How does a small protein grip a surface where greasy and charged side chains lie side by side? The site considered here is mostly helix, edged by loops, and it mixes leucines, a methionine and aromatic rings with lysines and glutamates. A binder has to cover the nonpolar parts while making up for the water it takes from the polar ones.

The target is a DUF19 domain-containing protein from the spider Araneus ventricosus, possibly just one domain of it: MVVIYGFSMDPESLNIYYDCYNFGNCVSDGQSHQKLQHCISNVTAQDLEEAYQYVNGGFFKYKSSDEVDAVKEYCSYKGQQKRDAFDETLNGVLSYKMKVCASSQEQDQCTRFKKALNCFFPILEEFHEQGKC

The binder is a nanobody of 118 residues, which starts as: QVQLQESGGGLVQAGGSLRLSCAASGTIGSILISGWYRQAPGKEREFVATIRRSGGTNYADSVKGRFTISRDNAKNTVYLQMNSLKPEDTAVYYCAVIPVRNLGEDYWGQGTQVTVSS

Structure prediction before any mutation:
Amino acid sequence: MVVIYGFSMDPESLNIYYDCYNFGNCVSDGQSHQKLQHCISNVTAQDLEEAYQYVNGGFFKYKSSDEVDAVKEYCSYKGQQKRDAFDETLNGVLSYKMKVCASSQEQDQCTRFKKALNCFFPILEEFHEQGKC
Amino acid sequence: QVQLQESGGGLVQAGGSLRLSCAASGTIGSILISGWYRQAPGKEREFVATIRRSGGTNYADSVKGRFTISRDNAKNTVYLQMNSLKPEDTAVYYCAVIPVRNLGEDYWGQGTQVTVSS
């Protein structure tokens, strides 16, 4: 029997993603960071800029003018501010992906973001299983 | 396997109201984002509303103040309350979700027709 949890299930995966994102992008500057960057290479610079503007436009307002500086800004945050930024940035990126995947004219963007996300988040899970975060 | 079933569409006169429902079934797990999109004949599918796990919502400008997205966790159902309907709201309305454990994929329902007569 499978119980459908919807919005009520314990969000343990989200805690793992938060902790391991911070490890990979704010703490590690070695092999773990490079694995994540390889996943990001599935999208173009234009894709990243558009997703960043979508995040800023309705989810989380970074002071930075581009996504590279936004990651540095994010990593300087602490406590609840950092968690809020992570959660809303994730919501914004995923909402952008849903938007492009809904458009018949943006299917290339859809495919690239799906590839990046399907690469990125399993690696965060691997970091967790390895005890790194 | 994840399945989404929309319901509540139909024919309504301008100024009227409809409530759409999207019930999720299968091994969906925790949902991070639910949303409604719509597609009018001859047009691209367009964003209507989203609700995220935190309860935060976003709306298209064309529906702000008239449409409300909400959820019922006990029923694993997301709703779209549509008030003050206009003929330009006529479209097939689609439910979509992103579950926490499969962030790279979107799951879509088959759609429900909403027709608003003048």
């Amino acid at each position: 029997m499978v119980v459908i949890y919807g919005f009520s299930m314990d969000p343990e995966s989200l805690n793992i993603y938060y902790d391991c994102y911070n490890f990979g992008n704010c703490v590690s500057d070695g092999q773990s960071h490079q694995k994540l960057q390889h996943c990001i290479s599935n999208v173009t610079a234009q894709d990243l800029e558009e997703a960043y503007q979508y995040v800023n436009g309705g989810f989380f307002k970074y002071k930075s003018s581009d996504e590279v500086d936004a990651v540095k800004e994010y990593c300087s945050y602490k406590g609840q501010q950092k968690r809020d930024a992570f959660d809303e940035t994730l919501n914004g990126v995923l909402s952008y992906k849903m938007k492009v995947c809904a458009s018949s004219q943006e299917q290339d963007q859809c495919t690239r973001f799906k590839k990046a996300l399907n690469c990125f988040f399993p690696i965060l899970e691997e970091f967790h299983e390895q005890g790194k975060c | 396997q994840v399945q989404l079933q929309e319901s509540g569409g139909g024919l309504v006169q301008a100024g009227g109201s409809l409530r759409l429902s999207c019930a999720a079934s299968g091994t969906i797990g925790s949902i991070l984002i639910s949303g409604w999109y719509r597609q009018a004949p001859g047009k691209e599918r367009e964003f209507v509303a989203t609700i995220r796990r935190s309860g935060g919502t976003n709306y298209a400008d064309s529906v702000k103040g008239r449409f409300t997205i909400s959820r019922d966790n006990a029923k694993n159902t997301v709703y779209l309350q549509m008030n003050s309907l206009k003929p330009e709201d006529t479209a097939v309305y689609y439910c979509a979700v992103i579950p926490v454990r499969n962030l790279g994929e979107d799951y879509w329902g088959q759609g429900t027709q909403v027709t608003v007569s003048s």

Residues are numbered sequentially along each chain, with no antibody numbering scheme. Every structure and every effect on binding described here is computed, not measured. Each step makes one swap in the baseline, the best design so far.

What happens if the binder loses an arginine side chain from CDR2, with R52→G? Predicted affinity falls sharply. R52 forms a salt bridge with the target's E88 and lies against F59 and N91, whereas glycine only grazes N91. The binder's N58 also loses its hydrogen bond to the backbone of target G58. Arginine probably suits this spot because it offers both a charge and a long stem to pack.

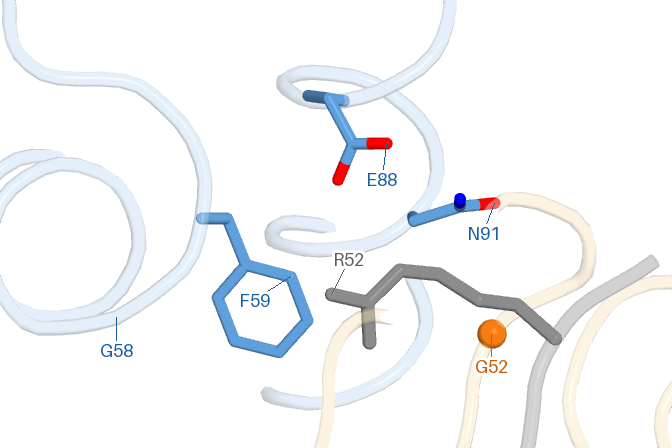
R52→G near target G58, F59, E88 and N91, with the old side chain gray, the new one orange and the target's residues blue. These views use one predicted model apiece and draw its polar contacts as dashes; the description keeps to bonds found in a majority of the models.

How does a larger side chain fare in CDR1, with S34→L? Here the fall in predicted affinity is large. Serine and leucine alike only brush the target's F7. Elsewhere, the binder's Y37 lets go of target K99 and R52 stops packing against E88, so the added bulk may shift how the nanobody sits.

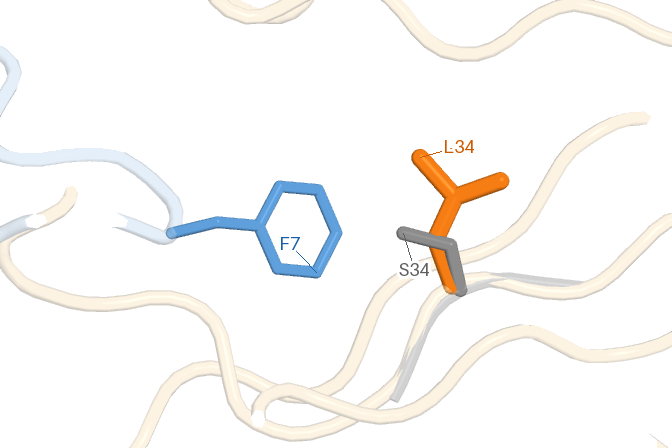
S34→L beside the target's F7.

What about a negative charge in CDR2, from S54→D? Predicted affinity drops steeply. Serine sits at the edge of contact with the target's E88, and aspartate puts a like charge close to it. Repulsion is the likely cost, and the binder again loses the Y37 contacts with K99 and the packing of R52 on E88.

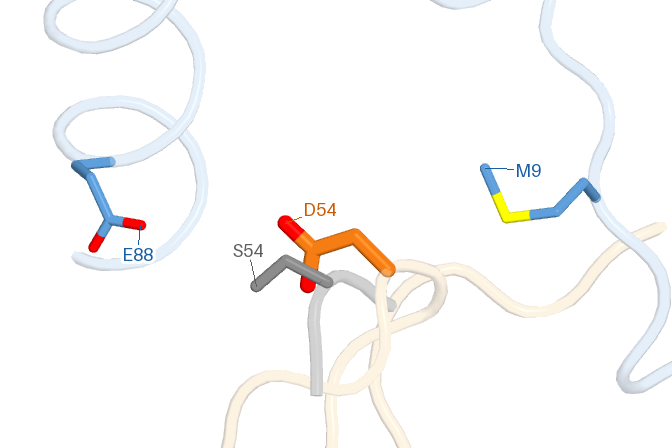
S54→D with target M9 and E88.

Does it matter if R101→Q takes a charge out of CDR3? Predicted affinity is essentially unchanged, and the baseline stays. Arginine only skims the target's M9, S13 and Y17, and glutamine makes no lasting contact, so there seems to be little to lose in this baseline.

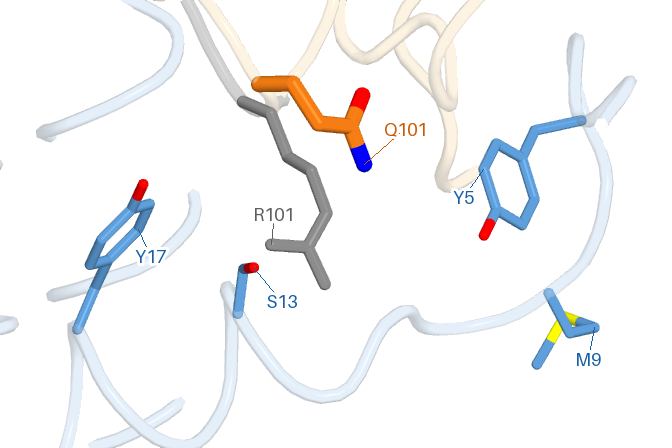
R101→Q with target Y5, M9, S13 and Y17.

And if D106→T removes an acid further along CDR3? Predicted affinity clearly rises, and this design becomes the baseline. Aspartate forms a salt bridge with the target's K97 and rests against K97 and M98. Threonine hydrogen-bonds to K97 and keeps the M98 contact, while the binder's L32 gains contact with L94. A neutral, partly nonpolar side chain may be cheaper to bury beside methionine while still giving the lysine a partner.

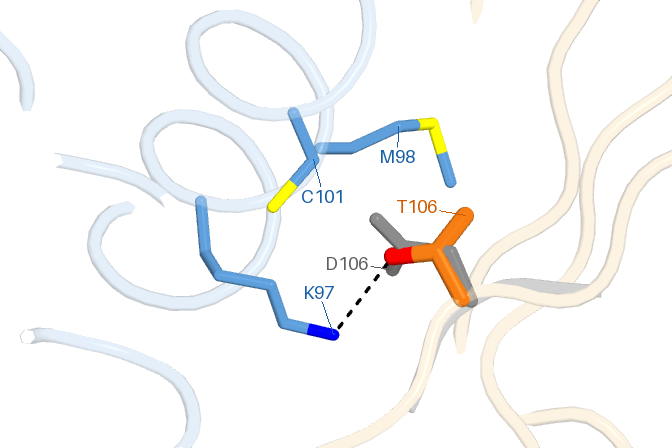
D106→T with target K97, M98 and C101.

With T106 in place, what does E105→M do next door? It lowers predicted affinity sharply. Glutamate makes a salt bridge with the target's K114 and a hydrogen bond to N118. Methionine can make neither, and keeps only the backbone hydrogen bond to K97. Adjacent acids can evidently have quite different jobs.

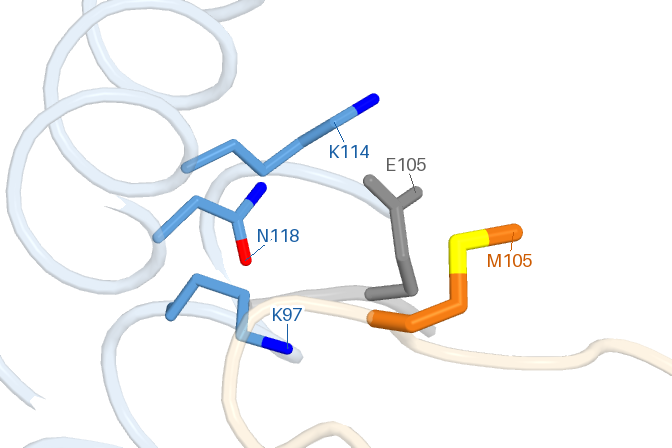
E105→M with target K97, K114 and N118.

How is an aromatic ring received in CDR3, with V100→Y? Predicted affinity holds about level, so valine stays. Tyrosine keeps valine's contact with the target's L14 and also reaches P11, but the binder's L32 comes away from L90 and L94. The gain and the losses may cancel.

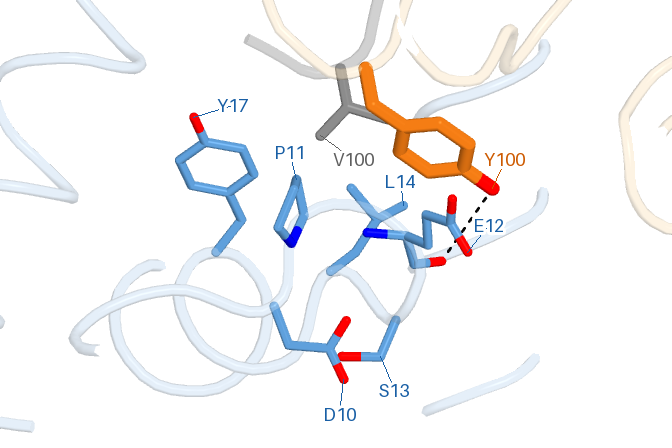
V100→Y with the target's D10 to L14 stretch and Y17.

What of V100→T, which keeps the shape and changes the chemistry? There is a clear fall in predicted affinity. Threonine still touches the target's L14, and its backbone gains a hydrogen bond to Y17. The contacts alone do not explain the fall, though a hydroxyl may be a poorer neighbour for leucine than the methyl it replaces.

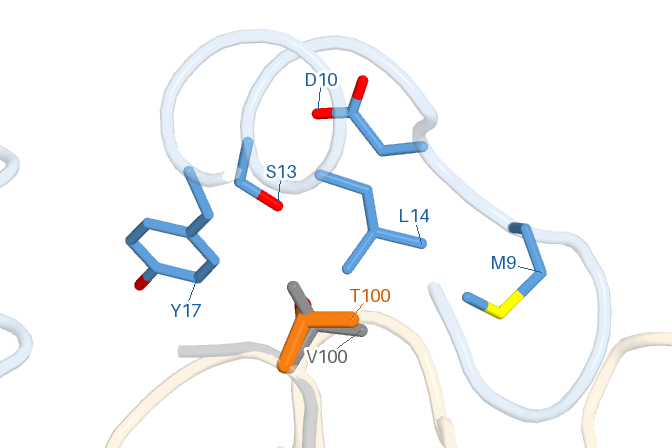
V100→T with target M9, D10, S13, L14 and Y17.

What does R52→G do now that the baseline carries T106? Predicted affinity again falls a long way. The salt bridge to the target's E88 and the packing on F59 disappear, leaving a faint touch on N91. The changes elsewhere differ from the earlier attempt, which points to the missing arginine contacts as the common cause.

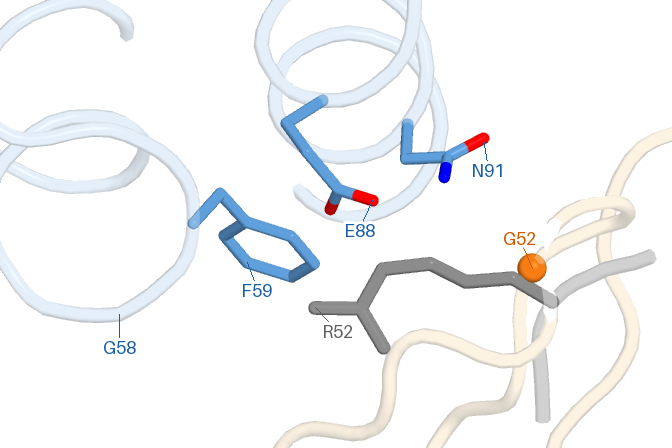
R52→G in the T106 baseline, with target G58, F59, E88 and N91.

How does L103→Y, a ring in place of a CDR3 leucine, turn out? Predicted affinity falls heavily. Both residues sit against the target's Y17, L94 and F121, and both hydrogen-bond to K97 through the backbone. With the same partners, the reason is not obvious. Tyrosine may be too long or too polar for this nonpolar cluster, and the binder's L32 does lose contact with L90.

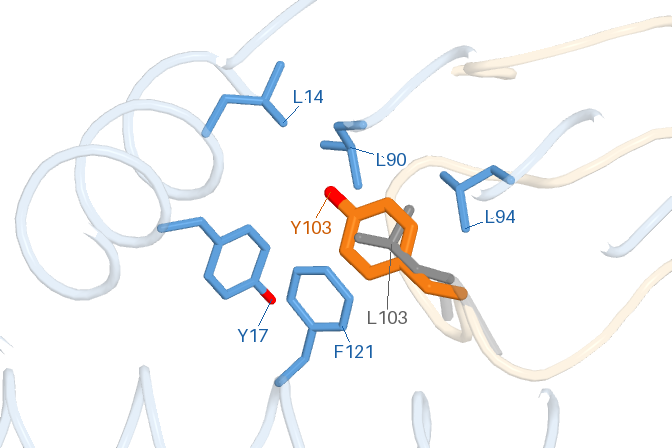
L103→Y among target L14, Y17, L90, L94 and F121.

What follows from A96→I, at the base of CDR3? A large drop in predicted affinity follows. Alanine already touches the target's M98, and isoleucine finds no further partner. In CDR1, the binder's L32 loses L94 and I33 loses N91, which suggests that the branched side chain crowds the interface and moves it out of register.

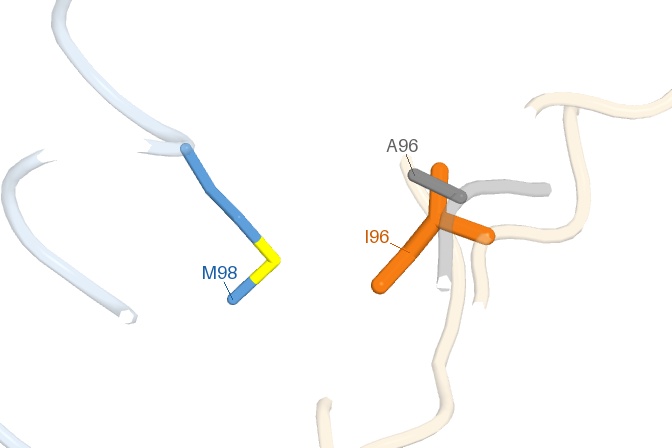
A96→I beside the target's M98.

How does the binder respond to E105→W? Predicted affinity plunges. Like methionine, tryptophan retains the backbone bond to the target's K97 but gives up the links to K114 and N118. Two very different uncharged side chains give the same result, so the carboxylate is probably what counts.

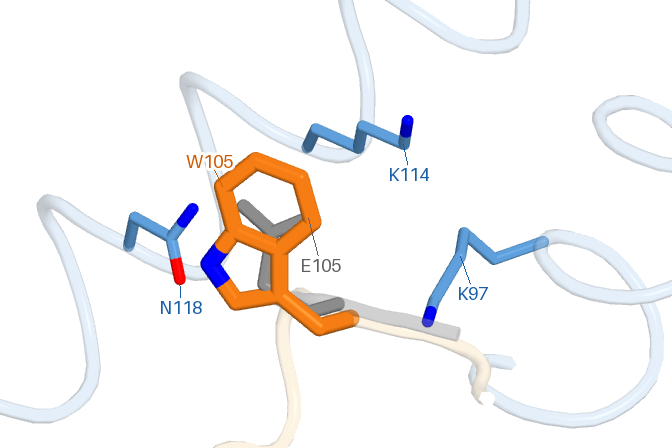
E105→W with target K97, K114 and N118.

What comes of I33→F, one nonpolar residue for another in CDR1? Predicted affinity is much lower. Isoleucine nestles against the target's N91 and L94, whereas phenylalanine lies further along the helix, on S95 and M98. The binder's A96 loses M98, and Y37 loses its hydrogen bond to the K99 backbone. The ring seems to intrude on surface that other binder residues already cover.

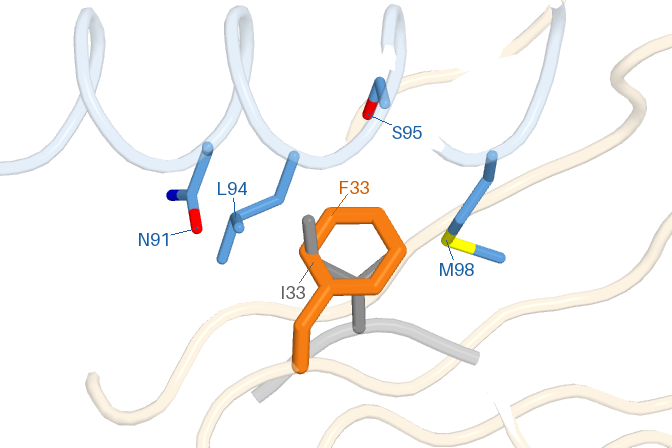
I33→F with target N91, L94, S95 and M98.

And V100→P, which constrains the CDR3 backbone? The swap brings a steep fall in predicted affinity. Proline meets the target's M9 and leaves L14, while the binder's L32 loses L90. Taken with tyrosine and threonine, this suggests that the position needs a largely nonpolar side chain that can reach L14.

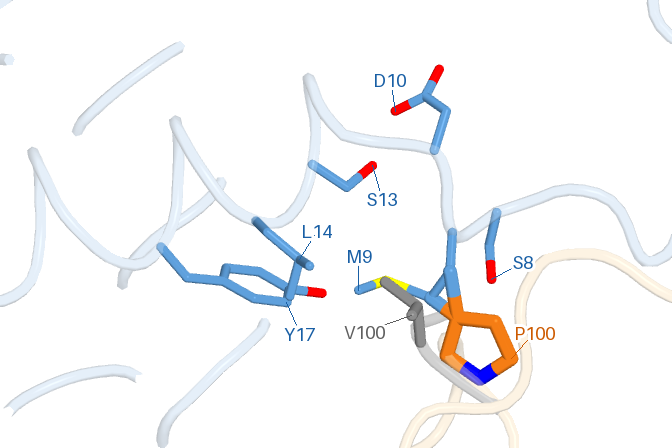
V100→P with target S8, M9, D10, S13, L14 and Y17.

What does a single added methyl do in CDR3, with G104→A? Predicted affinity plainly rises, and the swap joins T106 in the baseline. Glycine only hovers near the target's K97, K114, L117 and N118. Alanine packs against L117 and N118, and its backbone hydrogen-bonds to K97. The methyl probably fills a small gap and may steady the loop. That apparently outweighs the loss of L32's contacts with L90 and L94 and of E105's hydrogen bond to N118.

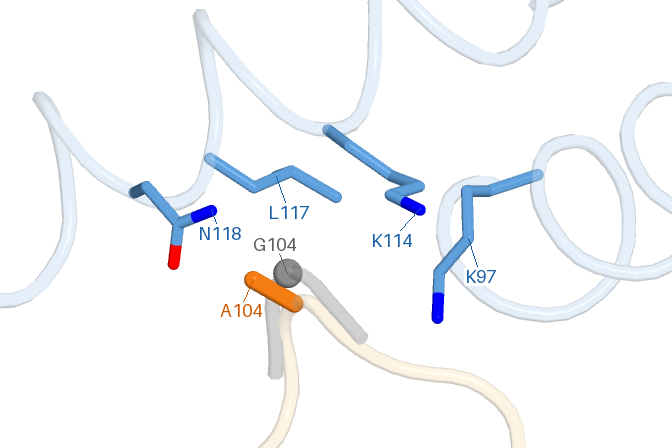
G104→A with target K97, K114, L117 and N118.

The best design overall carries G104→A/D106→T. Its predicted affinity is far above that of the start, and its interface is modelled with confidence. Its sequence is: QVQLQESGGGLVQAGGSLRLSCAASGTIGSILISGWYRQAPGKEREFVATIRRSGGTNYADSVKGRFTISRDNAKNTVYLQMNSLKPEDTAVYYCAVIPVRNLAETYWGQGTQVTVSS

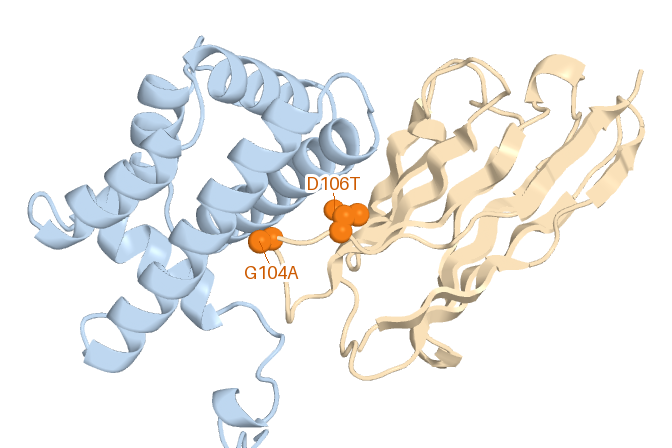
The whole final complex, with the target pale blue, the binder pale orange and the side chains changed by G104→A/D106→T as orange spheres.

So what does this target want from a binder? The predictions favor two charge pairs, binder R52 with target E88 and binder E105 with target K114. They also favor a CDR3 that surrounds the target's K97 with hydrogen bonds, from the backbone at positions 103 to 105 and from a neutral threonine at 106.

On the nonpolar surface, they favor modest side chains that fit closely: I33 on the target's N91 and L94, A96 on M98, L103 among Y17, L94 and F121, and A104 against L117. Position 100 takes valine or tyrosine against L14. The binder's Y37, I98 and W108 also cover M98 in the model, though no step tests them. Position 101 tolerates glutamine in the starting design, but its arginine pairs with target E12 in the final one, so that freedom may not carry over.

The predictions argue against an acid at binder position 54 near E88, stripping the side chain from 52, uncharged nonpolar residues at 105, threonine or proline at 100, and extra bulk at 33, 34, 96 or 103.